The binder covers a patch of an ArsR-family DNA-binding transcriptional regulator from Pseudomonadota, made mainly of two helical stretches and the loop between them, with a strand residue at the edge. It is an antibody Fv, numbered sequentially along each chain rather than by an antibody scheme. Its residues carry the prefix VH or VL, and residues without one are the target's. Every structure and outcome here is computed, not measured.

Target sequence: MEKTRALDSLSALSHEVRLDVFRLLIQAGPDGMSAGQIADALNIRANTLSNNLGILAQTGLVRSVREGRSIRYFAGMEAMRSLLGFLMQDCCGGQAEICEPVLNQIACNC

Starting design: VH: QVQLQQSGDDLVKPGASVKLSCKASGYTISSHILDWIKQRPGQGLEWIGRIYPFLEKIYYNEIFKGKATLTVDISSSTAYIQLSSLSSEDSAVYFCARSERVLLPLIYWGQGTSVTVSS VL: DIQMTQSPASLSASVGETVTITCRTSGDVDKYLAWYQQKQGKSPQLLVYNANKLADGVPSRFSGSGSVTQYTLKISSLQPEDFGNYYCQHTNTLPPTFGGGTKVEIK

In silico complex, binder last:
């Protein structure tokens, strides 16, 4: 992942609605959610959600699949993996003891 | 294994408040929704509200706004419901329950806490 | 809010009979419909989710069906342990409301 792409992804998540959308879609997991289900859960207007889904989609942090006449949204885990990889790829300046606590917290504890 | 352990039954006077607890074990409480459900004696189930700990948001059923206040303490893995201005209509069993994912139904239930309001 | 009309409110049946419980919704819940069993003094237990999928450990004599606004729970060959209360719930939107319940009693 390039620095510019990482900045775009971080900027997309630096917004209350977009962060809530992303974390909600993480919780939906493989089921995903329709736009109506997301708007209902977050208690926000459809056009507000549509604009914010567009921003997240441009970074790959949200992906979608057409399901008949409706669209189903999912967390973009490939984009998230790439972002986390970009942030952590430098081995904390060669000091493994700095990175290990962070890596352990990210490791599946769920 | 996932468990929801609720606080003991309460006998309270009209006009008082009560705070009930639901302690989660076997999972990280912040990673899933948690719902509260009311059941009056011999009656059906009423949905009170939902905590989304991972969003720091709470959604209340309109009929329980002003009556119920939901909170969660992540450090103690405990969710709470506070019921205010108690009347006989608040005498019920109160359940906490959790789904596996946000659109799925409630699969893990606490044992329930009975609240009795009497003068 | 989506209103859930459950019928019948009660029924009597003998062991070995087949019974059907209906849940009608005031709006389309897109198969986000669950069924619970509750025995007296106990917490509800999930039977069916997504209209027609059995929860783990639920006997195959239970089955769910339906779509849009009408859903059905069928219990084939009733057993003594099946007597109790049954509730539907939708999970499509907030609030995820419950039906009024159906009491299944031994005849």
């Amino acid at each position: 992942m390039e620095k510019t792409r990482a900045l775009d992804s971080l900027s997309a998540l630096s917004h209350e609605v977009r962060l809530d959308v992303f974390r909600l879609l993480i919780q939906a997991g493989p089921d995903g959610m329709s736009a109506g289900q997301i708007a209902d859960a977050l208690n926000i207007r459809a056009n507000t959600l549509s604009n914010n889904l567009g921003i997240l989609a441009q970074t790959g942090l949200v992906r979608s699949v057409r399901e008949g006449r409706s669209i189903r949204y999912f967390a973009g885990m490939e984009a998230m993996r790439s972002l986390l990889g970009f942030l952590m790829q430098d081995c904390c300046g060669g000091q493994a003891e700095i990175c290990e606590p962070v890596l352990n917290q990210i490791a599946c504890n769920c | 294994q996932v468990q929801l352990q609720q606080s003991g039954d309460d006998l309270v006077k009209p006009g008082a408040s009560v705070k009930l607890s639901c302690k989660a074990s076997g999972y990280t409480i912040s990673s899933h929704i948690l719902d509260w459900i009311k059941q009056r004696p011999g009656q059906g189930l009423e949905w009170i509200g939902r905590i989304y700990p991972f969003l720091e948001k709470i959604y209340y059923n309109e009929i329980f706004k002003g009556k119920a206040t939901l909170t969660v303490d992540i450090s103690s893995s405990t969710a709470y419901i506070q019921l205010s201005s108690l009347s006989s209509e608040d005498s019920a069993v109160y359940f906490c329950a959790r789904s596996e994912r946000v659109l799925l139904p409630l699969i893990y239930w606490g044992q329930g806490t009975s609240v009795t309001v009497s003068s | 809010d989506i209103q859930m009309t459950q019928s019948p409110a009660s029924l009597s049946a003998s062991v070995g009979e087949t019974v059907t419980i209906t849940c009608r919704t005031s709006g389309d819940v897109d198969k986000y419909l669950a069924w619970y069993q509750q025995k007296q003094g106990k917490s509800p237990q999930l039977l069916v989710y997504n209209a027609n999928k059995l929860a783990d450990g639920v006997p195959s004599r239970f089955s769910g069906s339906g779509s849009v606004t009408q859903y059905t729970l069928k219990i084939s060959s009733l057993q003594p342990e099946d007597f109790g209360n049954y509730y539907c719930q939708h999970t499509n939107t907030l609030p995820p409301t419950f039906g009024g319940g159906t009491k299944v009693e031994i005849k």

In the starting model, CDR-H2 lies against the helix bearing Asp20, Arg23, Leu24 and Gln27. CDR-H3 reaches over the loop around Pro30, Asp31 and Met33, while VL meets Gln37, Asp40 and Arg72. This design is the initial reference, and each candidate is built on, and compared with, the best one so far.

With VL Leu94Ile, the predicted interaction with the target benefits. Both residues hydrogen-bond to Asp40 through their backbone, so the local contact is unchanged. Elsewhere, VH Tyr59 gains a hydrogen bond to the Ala41 backbone and packs against Asn43, while VH Lys57 loses its salt bridge to Asp20. The β-branched side chain may seat the Fv a little differently. This candidate becomes the reference.

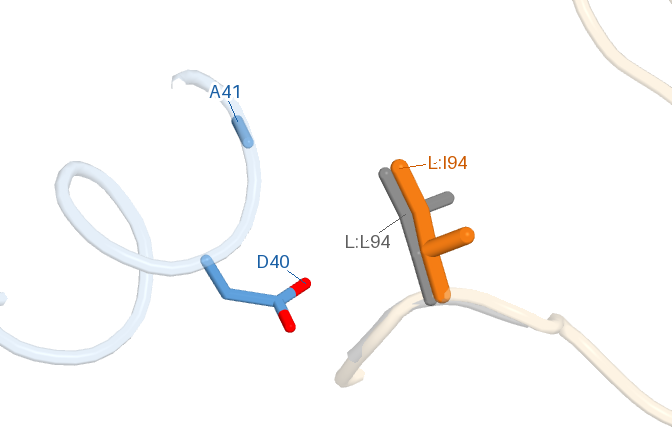
VL Leu94Ile beside Asp40 and Ala41, with the old side chain in gray, the new one in orange and target residues in blue. Each close-up shows one of several predicted models, with close polar atoms joined by dashes; the discussion ignores those that don't recur across predictions.

The thing to know about VH Lys57Val is that it greatly weakens the modelled interaction. The lysine only grazes Asp20 and Leu42, but valine makes no lasting contact at all, and VH Phe54 comes off Arg23. A long, positive side chain near Asp20 may be useful even without a steady salt bridge.

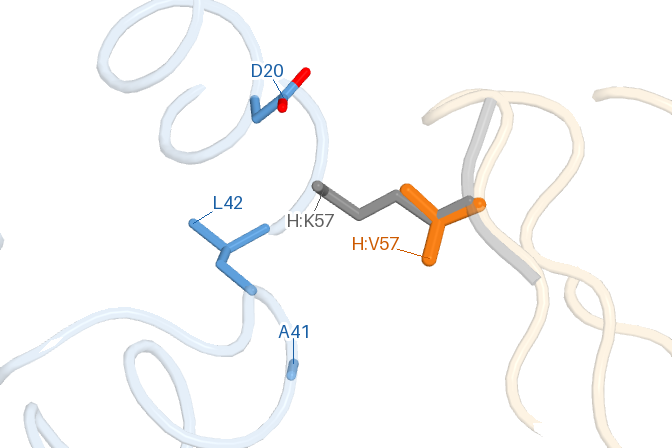
VH Lys57Val with Asp20, Ala41 and Leu42.

The VH His32Tyr + Ser99Ala candidate, built from the reference, is predicted to be the weaker binder. The tyrosine brushes Gln27, as the histidine did, and also Cys110, while neither side chain at VH 99 holds a target contact. VH Arg101 even picks up packing on Gln27, so the contacts do not explain the decline.

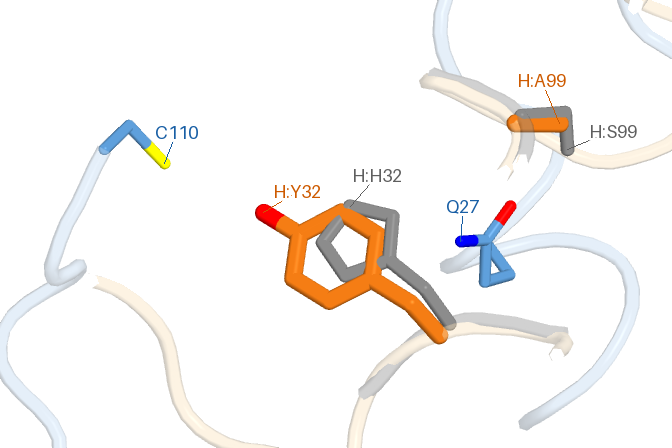
VH His32Tyr + Ser99Ala with Gln27 and Cys110.

The computed effect of VH Phe54Leu + Arg101Ser on binding is a large reduction. In the reference, the phenylalanine lies across Arg23, Leu24 and Gln27, and the arginine rests on Pro30 and pairs with Asp31. The candidate cannot be placed on the target with confidence, so there are no new contacts to read, and this result cannot divide the blame between the edits.

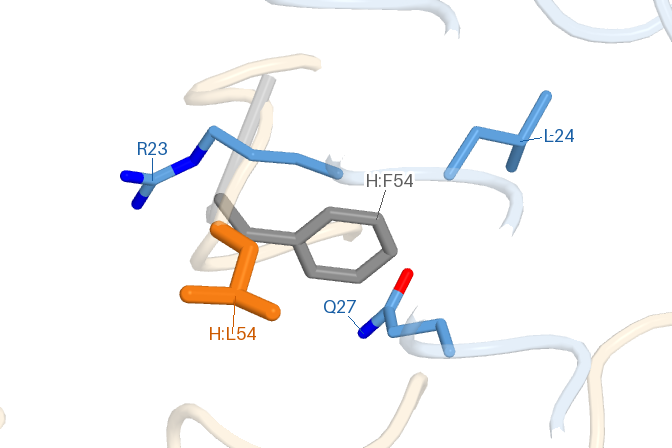
VH Phe54Leu with Arg23, Leu24 and Gln27.

VL Tyr32Ala diminishes predicted binding. The tyrosine packs against Gln37 and hydrogen-bonds to Arg72, and alanine keeps neither contact. A methyl group is presumably just too short to reach this edge of the site.

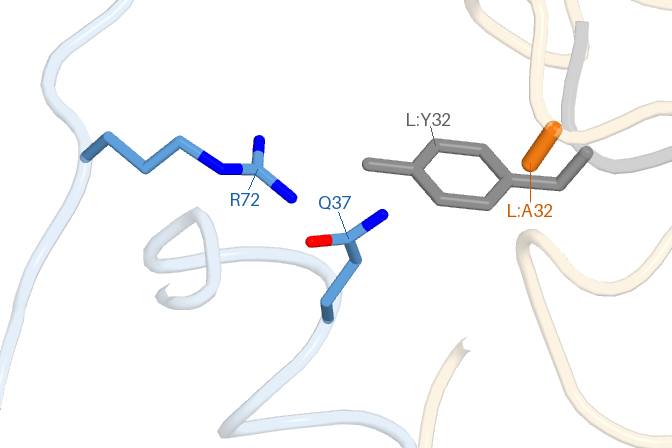
VL Tyr32Ala with Gln37 and Arg72.

With VH Leu104Val, the modelled interaction suffers. Leucine and valine both make only glancing contact with Asp31, and neither offers its carboxylate a polar partner. Nothing else changes among the contacts, which leaves the loss unexplained.

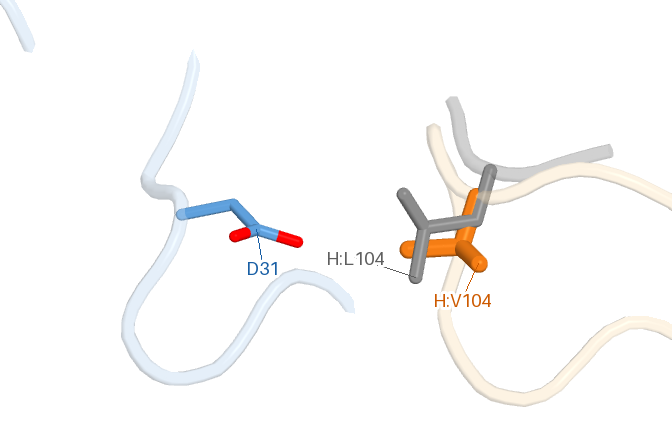
VH Leu104Val beside Asp31.

VH Tyr52Ser + Phe54Ala is expected to weaken the interaction sharply. The tyrosine skimmed Leu24 and Ala41, whereas serine skims Gln27. At VH 54, packing across Arg23, Leu24 and Gln27 shrinks to a light touch on Arg23 and Gln27. VH Leu55 now meets Leu24 and VH Val102 gains a backbone hydrogen bond with Gln27, but VH Tyr59 leaves Asn43. Removing both rings probably leaves the helix poorly covered, though their shares cannot be separated.

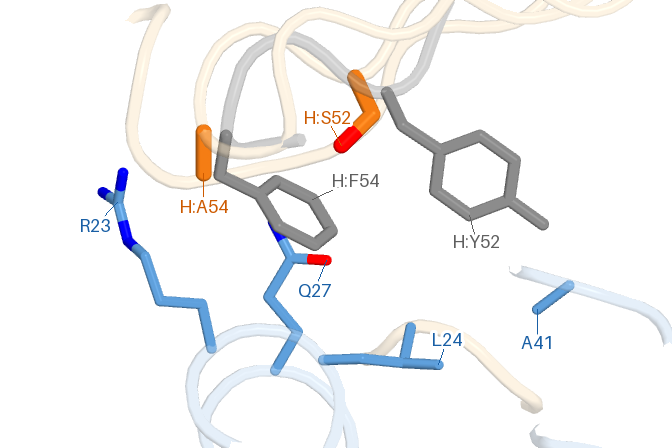
VH Tyr52Ser + Phe54Ala with Arg23, Leu24, Gln27 and Ala41.

Made alone on the reference, VH Phe54Leu gives a far weaker predicted binder. Leucine still packs on Arg23 and Gln27, and its backbone hydrogen-bonds to Arg23, but it misses Leu24. The neighbours adjust: VH Tyr52 takes up Leu24, VH Leu55 meets Arg23 and VH Lys57 regains Asp20, while VH Tyr59 loses Asn43. Hydrophobicity alone seems insufficient here, and the likely advantage of phenylalanine is a broad, flat face that spans neighbouring turns of the helix.

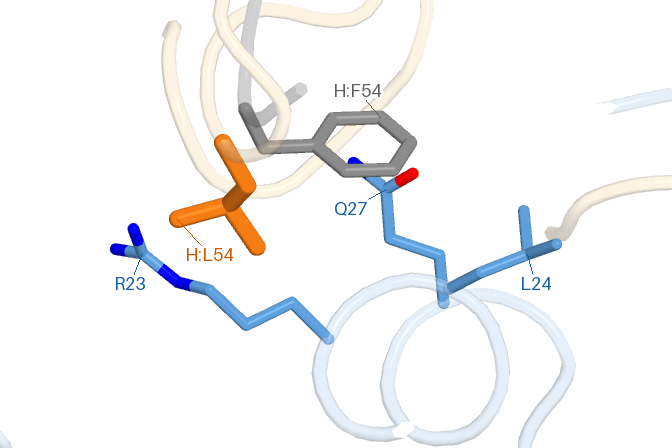
VH Phe54Leu against Arg23, Leu24 and Gln27.

The effect of VL Tyr32Asp on predicted binding is a steep drop. Aspartate hydrogen-bonds to Gln37, but gives up the ring's packing and the bond to Arg72, and forms no salt bridge in its place. VL Asn92 loses its own hydrogen bond to Gln37, and VH Tyr59 releases Ala41 and Asn43. This wider disturbance may be why aspartate costs more than alanine did.

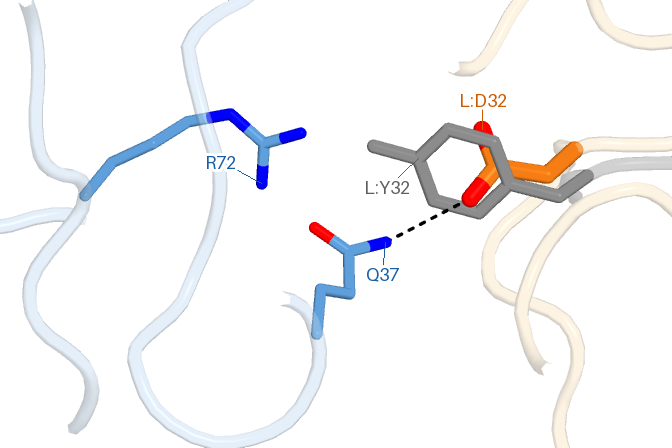
VL Tyr32Asp with Gln37 and Arg72.

In the VH Val102Tyr + VL Tyr32Trp candidate, computed binding is roughly preserved. VH Tyr102 keeps the valine's contacts with Leu24, Gln27, Ala28 and Met33, adding Ala41 and a backbone hydrogen bond with Gln27. The tryptophan trades Gln37 and Arg72 for packing on Asp31. Meanwhile VH Leu103 slips off Met33, and VL Asp30 comes close to the like-charged Glu67. There appears to be room for a ring at VH 102, but gains and losses may be cancelling. Neither edit is kept.

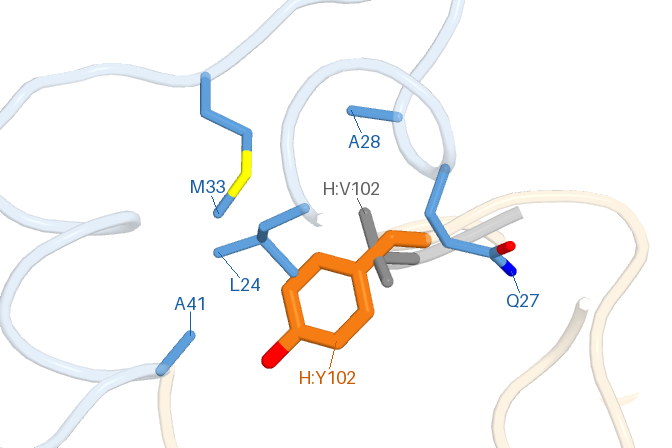
VH Val102Tyr among Leu24, Gln27, Ala28, Met33 and Ala41.

The predicted interaction between the target and the VH Ile107Asp candidate suffers. Neither residue has a steady target contact, yet CDR-H3 rearranges. VH Arg101 moves from Pro30 to Gln27, VH Val102 leaves Gln27 and VH Leu103 leaves Met33. A new backbone hydrogen bond from VH Glu100 to Gln27 and a restored VH Lys57 salt bridge to Asp20 do not compensate. The isoleucine may support the loop from its base.

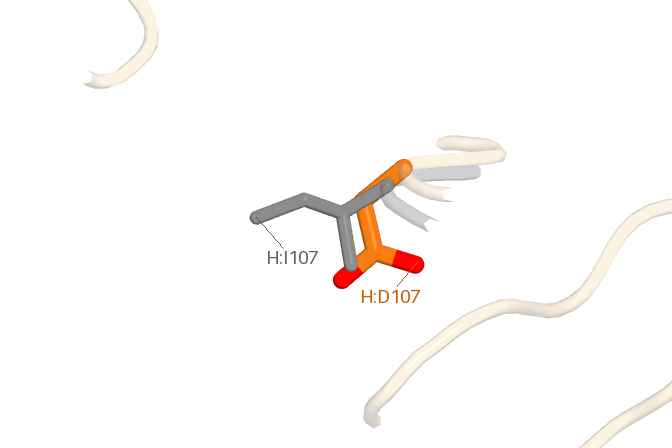
VH Ile107Asp, with no target residue close enough to be drawn.

VH Arg101Tyr strengthens the modelled interaction. The arginine's salt bridge to Asp31 goes, but where it packed on Pro30 alone, the tyrosine lies along Gln27, Ala28, Gly29 and Pro30. VH Val102 gains a backbone hydrogen bond with Gln27 while losing Ala28. Small residues and a proline make a natural bed for a ring at the end of the helix, and that fit plausibly outweighs an exposed ion pair. This candidate is the new reference.

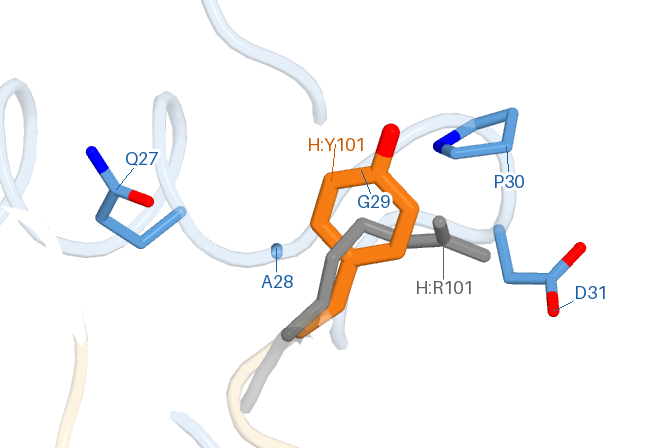
VH Arg101Tyr with the stretch from Gln27 to Asp31.

Built on that reference, VH Leu103Met + Leu104Arg is the stronger predicted binder. Methionine packs on Met33 and Gln37, just as leucine did. At VH 104, a leucine with no steady contact gives way to an arginine that packs against Asp31 and forms a salt bridge with it. VH Tyr52 gains Leu24 and VH Val102 gains Ala28 and Met33, though VH Tyr101 leaves Gln27. Restoring a positive partner for Asp31 is an attractive explanation, but neither edit is tested alone. Both go forward into the reference.

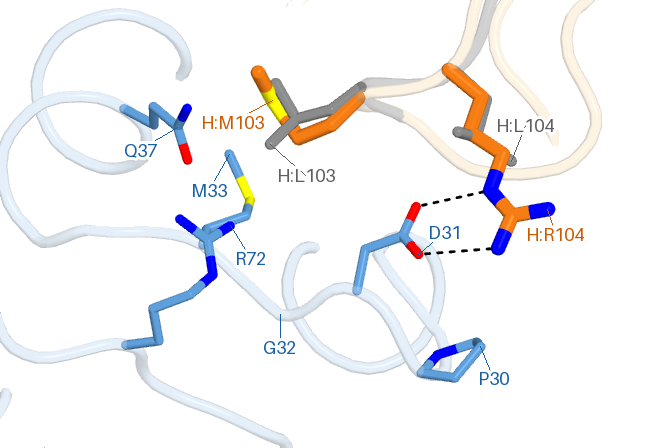
VH Leu103Met + Leu104Arg with Pro30, Asp31, Met33, Gln37 and Arg72.

The expected effect of VH Tyr101His + Met103Asn on binding is a reduction. Histidine keeps Ala28 and Pro30 and hydrogen-bonds to the Gln27 backbone, but loses Gly29. Asparagine only grazes Met33 and Gln37, where methionine packed. VH Val102 also loses its backbone bond with Gln27, and VH Arg104 its packing on Asp31. Together, the smaller, more polar side chains probably fit this surface less closely.

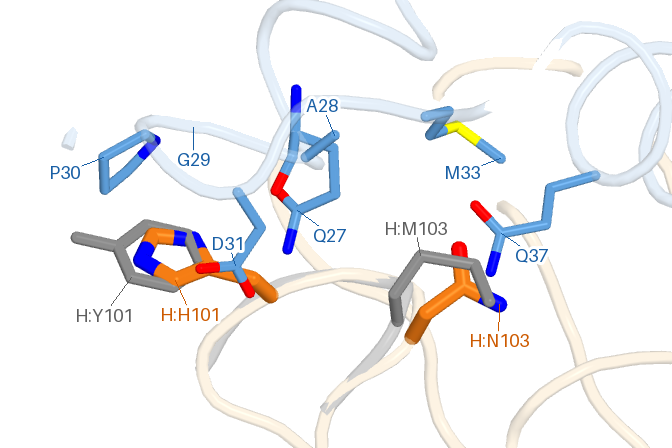
VH Tyr101His + Met103Asn with Gln27, Ala28, Pro30, Met33 and Gln37.

With VH Ser31Arg, predicted binding stays about level. The serine's backbone hydrogen bond to Gln27 is replaced by glancing contacts with Gln27 and the target's C-terminal residues, Ala107 to Cys110. The arginine reaches further but apparently finds nothing firm to hold, and the reference stays as it is.

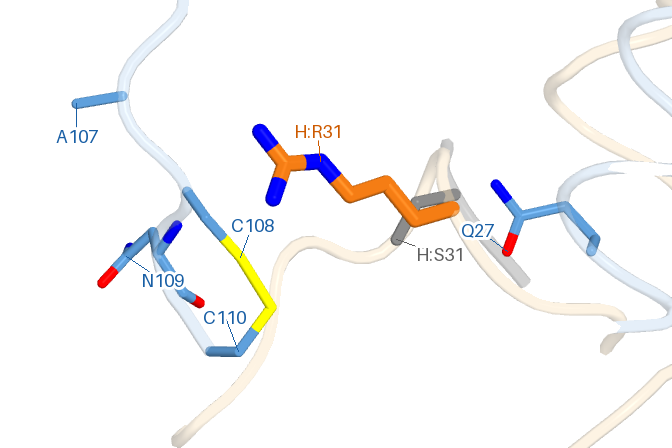
VH Ser31Arg with Gln27 and Ala107 to Cys110.

With VH Arg104Tyr + VL Thr93His, the computed interaction suffers badly. Tyrosine offers Asp31 a hydrogen bond in place of the arginine's packing and salt bridge, and histidine merely brushes Asp40, against which threonine packed. VH Leu55 also loses Leu24, VH Lys57 loses Leu42 and VH Val102 loses Ala28. The result is consistent with Asp31 preferring a charged partner, but the VL edit could contribute just as much.

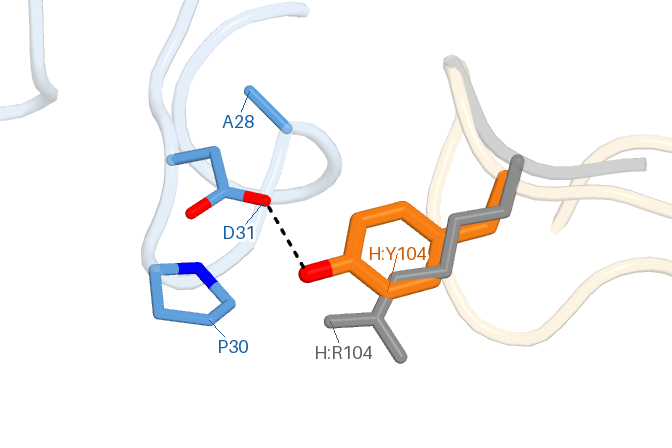
VH Arg104Tyr with Ala28, Pro30 and Asp31.

VH Phe54Leu, now made on the reference with the remodelled CDR-H3, weakens the predicted interaction. Leucine retains the backbone hydrogen bond to Arg23 and the packing on Arg23 and Gln27, but again fails to reach Leu24. VH Leu55 gains Arg23, and VH Val102 loses Met33. The penalty is milder than before, yet the same missing contact in two backgrounds supports the case for the ring.

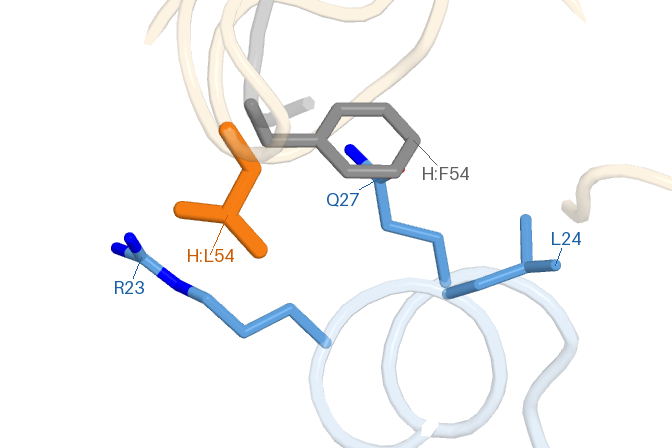
VH Phe54Leu beside Arg23, Leu24 and Gln27.

The best design overall carries VL Leu94Ile together with VH Arg101Tyr + Leu103Met + Leu104Arg. It is predicted to bind far better than the starting design, and its interface is modelled with confidence.

Final design: VH: QVQLQQSGDDLVKPGASVKLSCKASGYTISSHILDWIKQRPGQGLEWIGRIYPFLEKIYYNEIFKGKATLTVDISSSTAYIQLSSLSSEDSAVYFCARSEYVMRPLIYWGQGTSVTVSS VL: DIQMTQSPASLSASVGETVTITCRTSGDVDKYLAWYQQKQGKSPQLLVYNANKLADGVPSRFSGSGSVTQYTLKISSLQPEDFGNYYCQHTNTIPPTFGGGTKVEIK

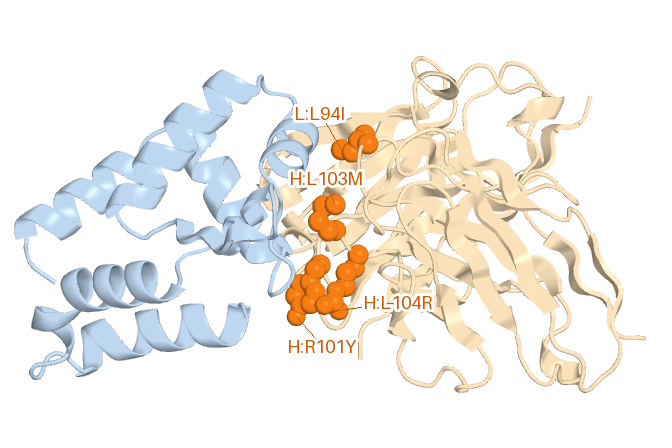
The whole final complex, with the target in pale blue, the binder in pale orange and the side chains that differ from the start as orange spheres.

On the helix bearing Arg23, Leu24 and Gln27, the predictions favor a broad aromatic side chain, VH Phe54, flanked by VH Tyr52 and VH Leu55. Nearby, the long VH Lys57 lies on Leu42, and VH Tyr59 engages Ala41 and Asn43. Across the target's loop, they favor tyrosine at VH 101 over Ala28 to Pro30, and nonpolar packing around Met33 from VH 102 and VH 103. Asp31 is best served by the positive charge of VH Arg104, though the evidence for VH 103 and for that arginine comes from paired edits. On the VL side, they favor VL Tyr32 bridging Gln37 and Arg72, with VL Asn92 bonded to Gln37 and VL Thr93 and VL Ile94 against Asp40.

The predictions argue against giving up the ring at VH 54, putting a small or acidic residue at VL 32, substituting valine at VH 57 or VH 104, and placing aspartate at VH 107 at the base of CDR-H3. Throughout, they tend to favor keeping close packing over trading it for an extra polar contact.